Q: The target is the polar-differentiation response regulator DivK from Oceanospirillaceae: MSKKTILCIDDDSFTLAQIRDALESDYKLVCAVDPEVGLSLAVKRQPDLILLDVNMPGMNGLELADLLDKITMTSNIPVIFLSAFASPEIQERAEQLDAKAFLTKPCNGRYIKEMVAKFLETE

The starting design is a 68-residue minibinder: QEDEDEDDEELAAERRHRKAIFILAKRLAYLEKMMEIFKEAGDYRAWYRARRRYEILFEIYQDLAEEQ

In silico complex, binder last:
Amino acid sequence: MSKKTILCIDDDSFTLAQIRDALESDYKLVCAVDPEVGLSLAVKRQPDLILLDVNMPGMNGLELADLLDKITMTSNIPVIFLSAFASPEIQERAEQLDAKAFLTKPCNGRYIKEMVAKFLETE
Amino acid sequence: QEDEDEDDEELAAERRHRKAIFILAKRLAYLEKMMEIFKEAGDYRAWYRARRRYEILFEIYQDLAEEQ
């Protein structure tokens, strides 16, 4: 009926295009290229899920996820991280932040769609 | 009993709220410093972008701090 809303926070236009291609038909997408804009949209739009790039200039995605977790209005929004690489250190820090999943870029559209649906169905 | 459980969750939420305010204040100070750096360098595009990001973050900070 009404589509679930997904907020994608990523400064890479290529990644945003891939995500839009994969998800736009099934979900309402809101996109931000700056972490501060992304935080504002998370608060104001109350998305059902956040796709969050780890490597952003200024405030990295792990720091932003930590902030989202501490703000009552956004603390229950599930986060899936996107990263160009999946080092053990980054995965460990994502786990400490209770991330739902960690996806490696470049993103497989079918896999992104399956992972998003999985967490939206279980929440 | 039920009131006690709700009070514990409420207290935990208040602690997270205070930590969020602290983190936001640190990020605002960082952006303010970056604006000073860009201004001294004459990089007006970078300065303006940092200012916009500061203004957006400051609004969130004000809203959360107002609840204290």

How does it sit on the target?

A: Every structure and outcome here is predicted by computation, and none is measured. On binder helix 1, R16, K19, A20, I23 and L24 gather around target L67 and K70, R27 reaches target M59 and E63, and L31 meets target E36. On helix 2, R49, R53 and E59 form salt bridges with target D34, E36 and K44, respectively. Binder I56, L57, I60 and L64 line up along target E36, V37, L39, S40 and I71.

Q: What does R16D/R52S/R53Q do to the binder?

A: It is predicted to be neutral, so the start remains the working design. D16 still rests against target K70, although binder I23 loses that contact. Position 52 has no steady partner either way. Q53 trades the salt bridge with target E36 for a hydrogen bond and lets go of target D34.

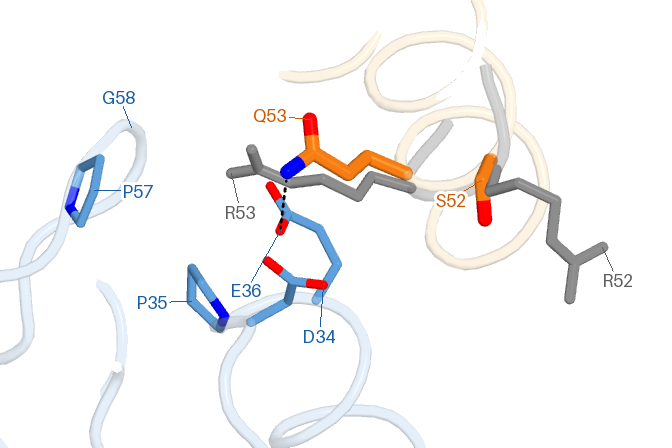
R53Q and R52S near target D34 and E36, with old side chains gray, new ones orange and target residues blue. In every panel, a dashed line is a polar contact in that particular model; the text follows the consensus of the predictions, so the two can differ.

Q: And K19E/K33R/I60V?

A: This step is predicted to be beneficial and gives the new working design. E19 stays against target K70, position 33 makes no steady contact, and the smaller V60 still meets target L39 and S40. An acid may suit the neighboring target lysine better than another lysine does, but no replacement is isolated.

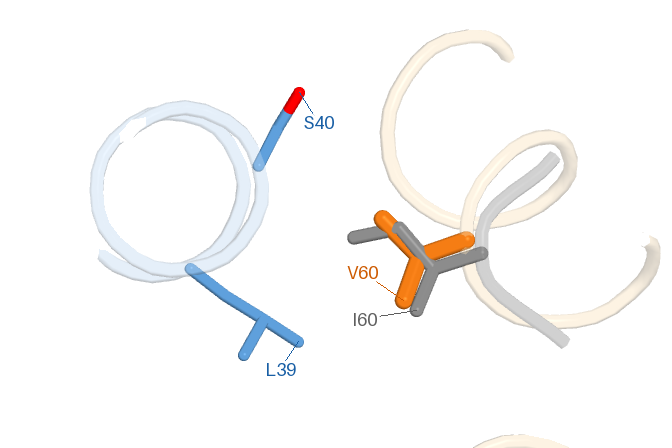
I60V beside target L39 and S40.

Q: What about A20E alone?

A: By the model, the variant is far less likely to bind. A20 only grazes target L67, K70 and I71, and with glutamate there the binder cannot be placed reliably. The likely reason is too little room for a longer, charged side chain.

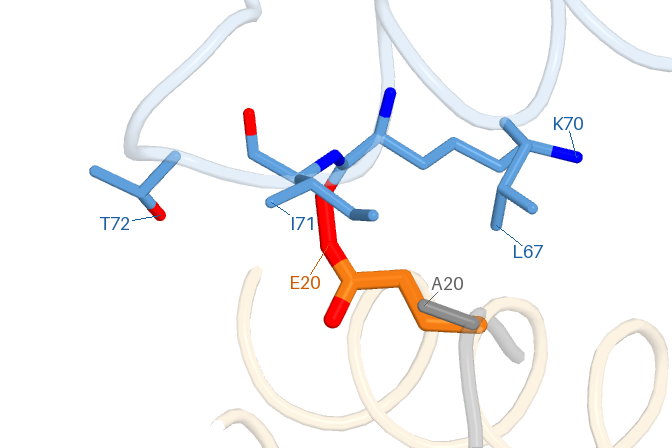
A20E among target L67, K70, I71 and T72.

Q: How does I23A/R49K/L57H fare?

A: It is predicted to be strongly deleterious, and no dependable complex emerges. In the working design, I23 covers target L67 and K70, R49 pairs with target D34, and L57 lies against target E36. Lost nonpolar packing on both helices could be responsible, though the effects cannot be separated.

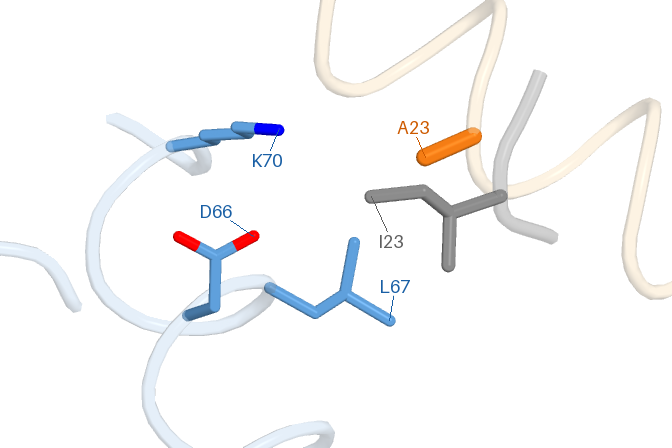
I23A facing target D66, L67 and K70.

Q: What happens with R53N, on helix 2?

A: Binding becomes more likely, by the model, and N53 is carried forward. Asparagine gives up arginine's salt bridges to target D34 and E36 but still nestles against both, while binder R52 gains a salt bridge to D34. The shorter side chain may fit this acidic patch better and let its neighbor supply the charge.

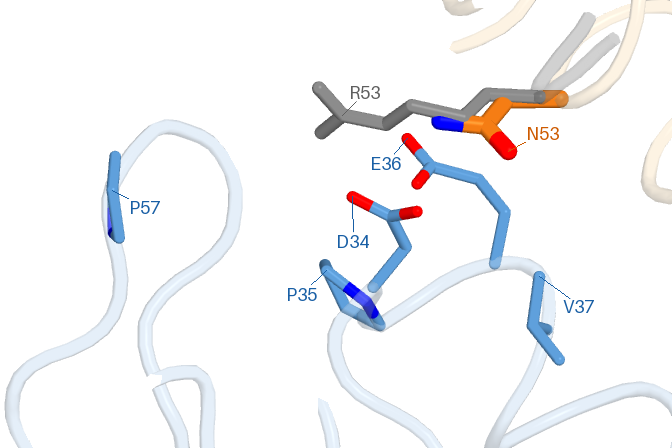
R53N beside target D34, E36 and V37.

Q: And L24M/N53Q/L64I?

A: The combination is predicted to be deleterious. M24 keeps the contact with target L67, and Q53 adds hydrogen bonds to target D34 and E36, but I64 only brushes target I71, where leucine sits snugly. That looser fit may contribute, and added hydrogen bonds do not guarantee a gain.

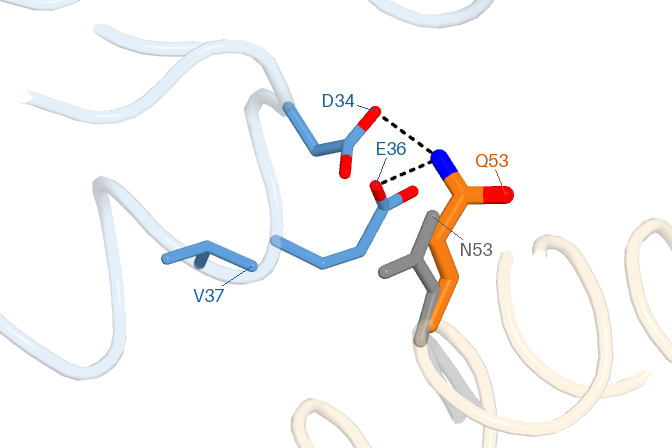
N53Q near target D34, E36 and V37.

Q: What does R16K do?

A: The prediction is neutral, and the working design keeps R16. Lysine preserves the contact between helix 1 and target K70 and adds a salt bridge to target D69. Such pairs often yield little when water competes for both charges, which may apply here.

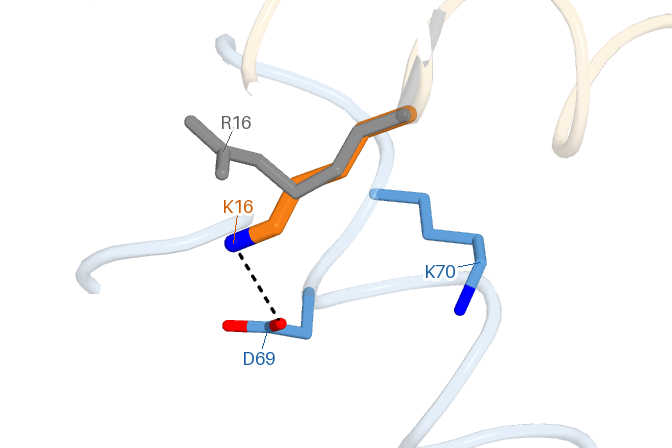
R16K alongside target D69 and K70.

Q: And L24I, further along that helix?

A: The model finds it about as likely to bind, so L24 stays. Isoleucine retains target L67 and also reaches target L39, suggesting that either branched nonpolar side chain suits this hydrophobic spot.

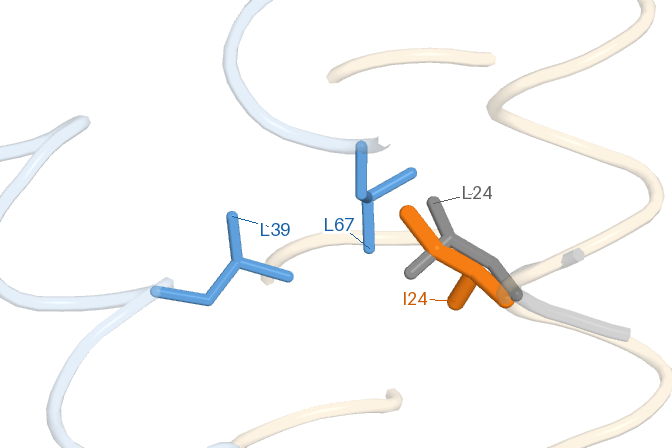
L24I with target L39 and L67.

Q: What comes of V60S?

A: This single replacement is predicted to be strongly deleterious. Valine on helix 2 fits against target L39 and S40, whereas serine hardly reaches them. Being smaller and polar, it probably leaves the target leucine poorly covered.

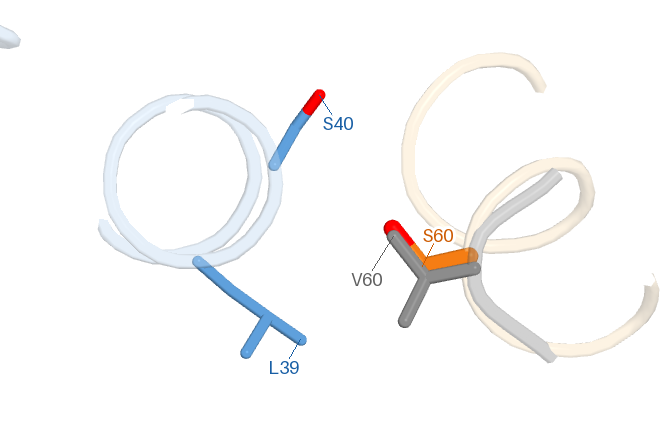
V60S opposite target L39 and S40.

Q: How about A20E/L57N/L64K?

A: Binding is far less likely, by the model, which finds no trustworthy arrangement of the chains. A20E already has that effect alone. Replacing the leucines that lie against target E36 and I71 with polar residues may add to it, but this step cannot show that.

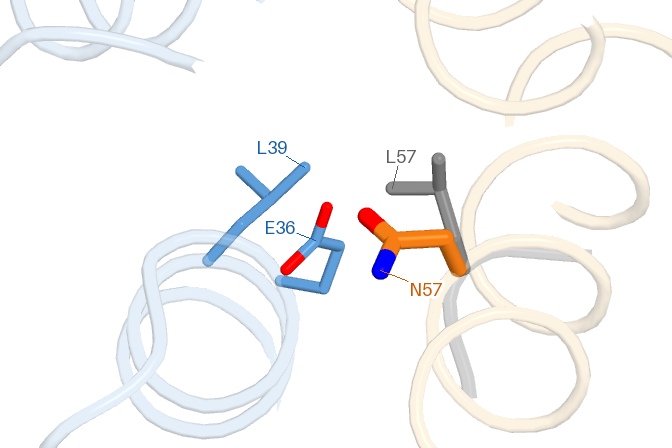
L57N near target E36 and L39, with the variant laid onto the earlier design's pose.

Q: What about R16K/I23M/N53Q?

A: Together they are predicted to be deleterious. K16 again bridges to target D69, and M23 keeps isoleucine's contacts with target L67 and K70. Q53 hydrogen bonds to target D34 and E36 but loses asparagine's packing against D34. Since R16K alone is neutral, suspicion falls on the other two.

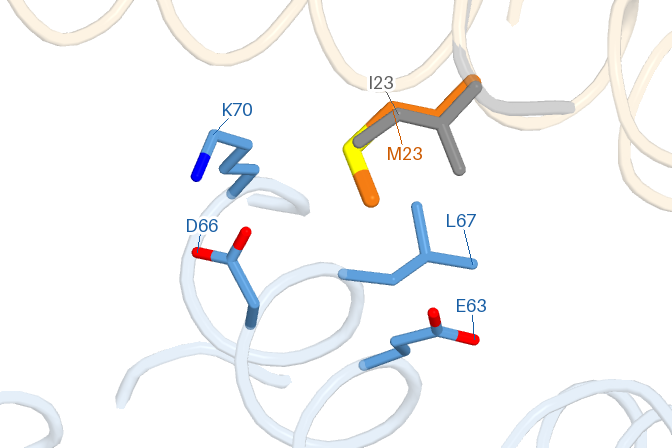
I23M among target E63, D66, L67 and K70.

Q: And I23E/R49L/N53R?

A: This variant is less likely to bind, by the model. E23 keeps target L67 but loses target K70. R53 pairs with target E36, yet the salt bridges from binder positions 49 and 52 to target D34 disappear. Binder E19 and L31 also lose contacts, while binder H17 picks up target K70, I71 and T72. Abandoning D34 is one plausible cost among several.

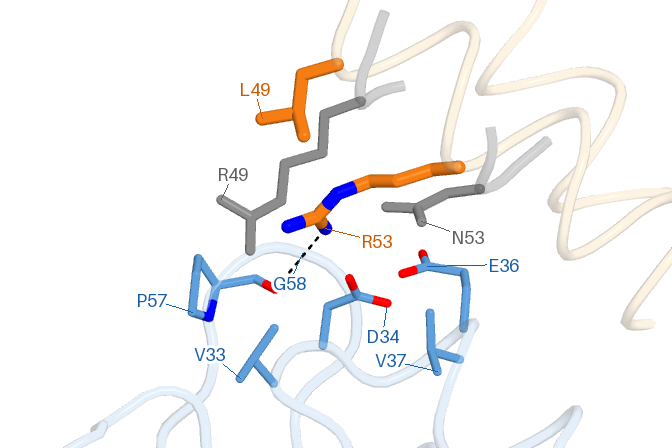
N53R and R49L around target D34, E36 and V37.

Q: What does L24N/R52M/L57K give?

A: A strongly deleterious prediction, with no reliable binding geometry. The leucines facing target L67 and E36 give way to polar side chains, and methionine cannot reproduce R52's salt bridge with target D34. Lysine might seem a match for E36, but leucine may matter for covering that glutamate's carbon stem. The individual costs remain unresolved.

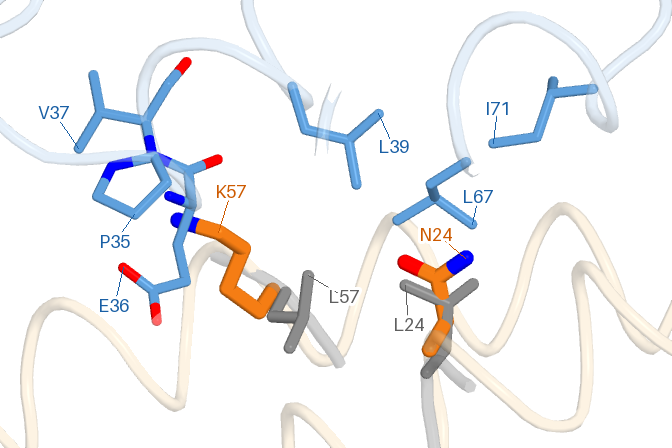
L24N and L57K near target E36, L39 and L67, with the variant laid onto the earlier design's pose.

Q: How does L31V fare?

A: It is predicted to be deleterious. Leucine on helix 1 leans on target E36, while valine, a carbon shorter, makes only glancing contact. Reach appears to matter here as well as nonpolar character.

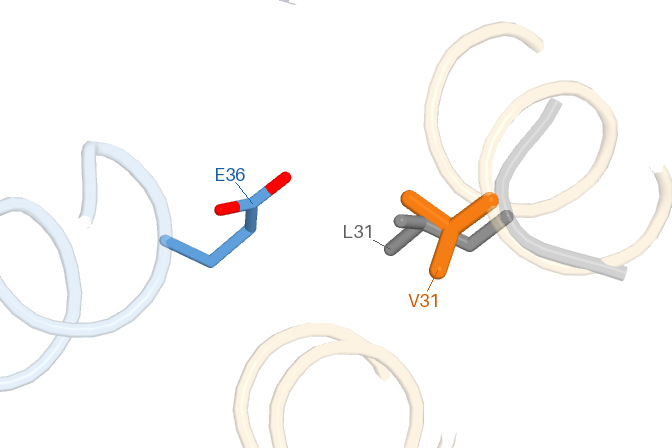
L31V next to target E36.

Q: And R16K/I23M/R27H?

A: By the model this is more likely to bind, and it becomes the working design. K16 adds the bridge to target D69, and M23 spreads over target D66 as well as L67 and K70. Before this step, R27 bridges to target E36 and touches target G58 and M59. H27 keeps those loop contacts while hydrogen bonding to and packing against E36, and binder Y30 now meets G58.

The same replacements at 16 and 23 are predicted to be deleterious alongside N53Q, so the difference points to gaining H27, keeping N53, or both.

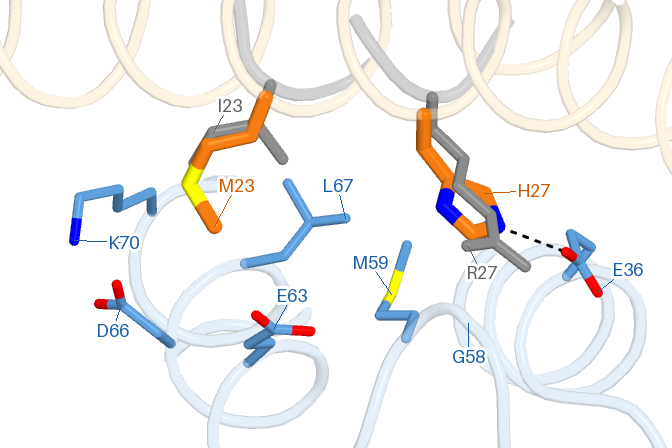
R27H and I23M facing target E36, G58, M59, D66, L67 and K70.

Q: What happens with A13E/L24I/Y44T?

A: The step is predicted to be neutral and is not kept. E13 gains a hydrogen bond to target T72 and I24 again adds target L39, but binder K16 loses its bridge to target D69. Position 44 has no lasting target contact before or after.

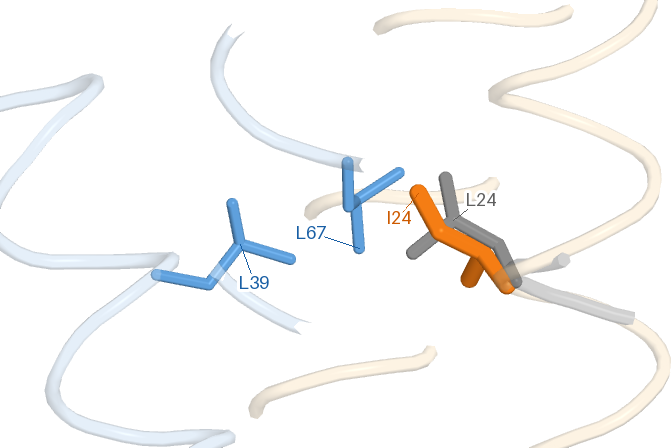
L24I beside target L39 and L67.

Q: How about H27F/Y30W/E59D?

A: The model makes binding less likely. F27 lies against target M59 and E63, losing target E36 and G58, and its ring cannot supply histidine's hydrogen bond. W30 still meets G58, while the shorter D59 loses the salt bridge with target K44. Either lost polar link could matter.

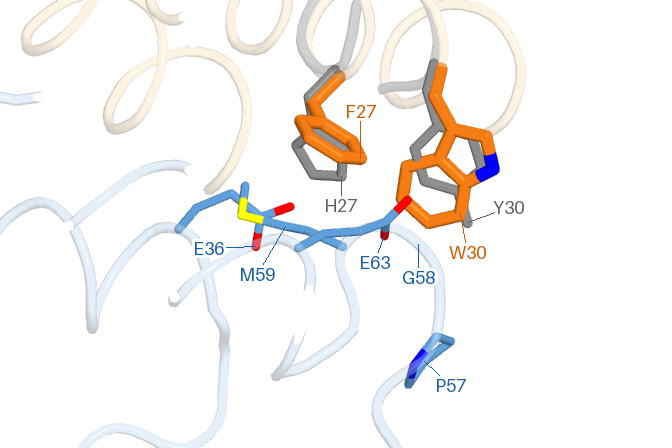
H27F and Y30W near target E36, G58, M59 and E63.

Q: And L24Q/R49Q/I56V?

A: It is predicted to be strongly deleterious, leaving the binder's placement uncertain. It puts a polar group opposite target L67, removes a charge paired with target D34, and shortens the side chain against target V37. A need for nonpolar character at 24 would fit the other variants there, but remains an inference.

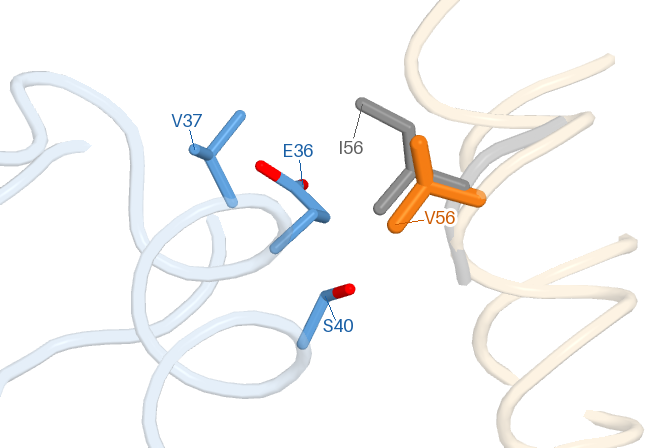
I56V near target E36, V37 and S40, with the variant laid onto the earlier design's pose.

Q: Which design is best overall?

A: The one carrying R16K/K19E/I23M/R27H/K33R/R53N/I60V: QEDEDEDDEELAAERKHREAIFMLAKHLAYLERMMEIFKEAGDYRAWYRARRNYEILFEVYQDLAEEQ

By the model, it is far more likely to bind than the start, and its interface is predicted with confidence.

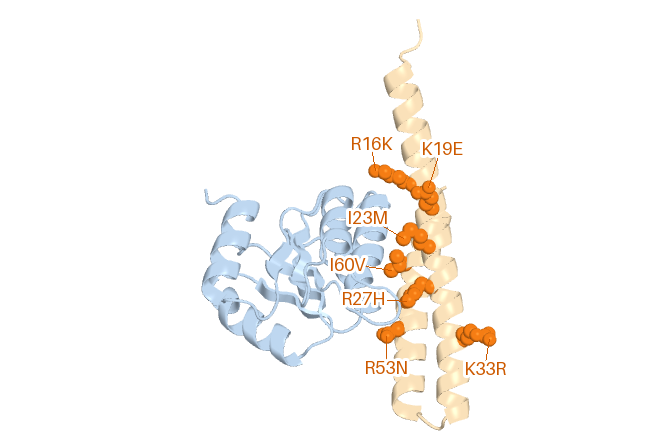
The whole final complex, with the target pale blue, the binder pale orange and side chains that differ from the start as orange spheres.

Q: What does this target want from a binder?

A: The predictions favor two helices with nonpolar side chains at the center of the interface: binder M23 and L24 on target L67, L31 and L57 on target E36, I56 on target V37, V60 on target L39 and S40, and L64 on target I71. Single replacements argue most clearly for a small residue at 20, leucine's reach at 31 and nonpolar bulk at 60.

Near target D34 and E36, they favor compact polar residues, namely asparagine at 53 and, less certainly, histidine at 27. Complementary charges surround these contacts, with binder K16, E19, R49 and E59 pairing with target D69, K70, D34 and K44, though none is shown to help alone.

The predictions disfavor glutamate at 20, serine at 60 and valine at 31. From combined replacements only, they also argue against polar residues at 24 or 57 and against losing R49. Preserving close packing appears to count for more than adding a salt bridge or hydrogen bond.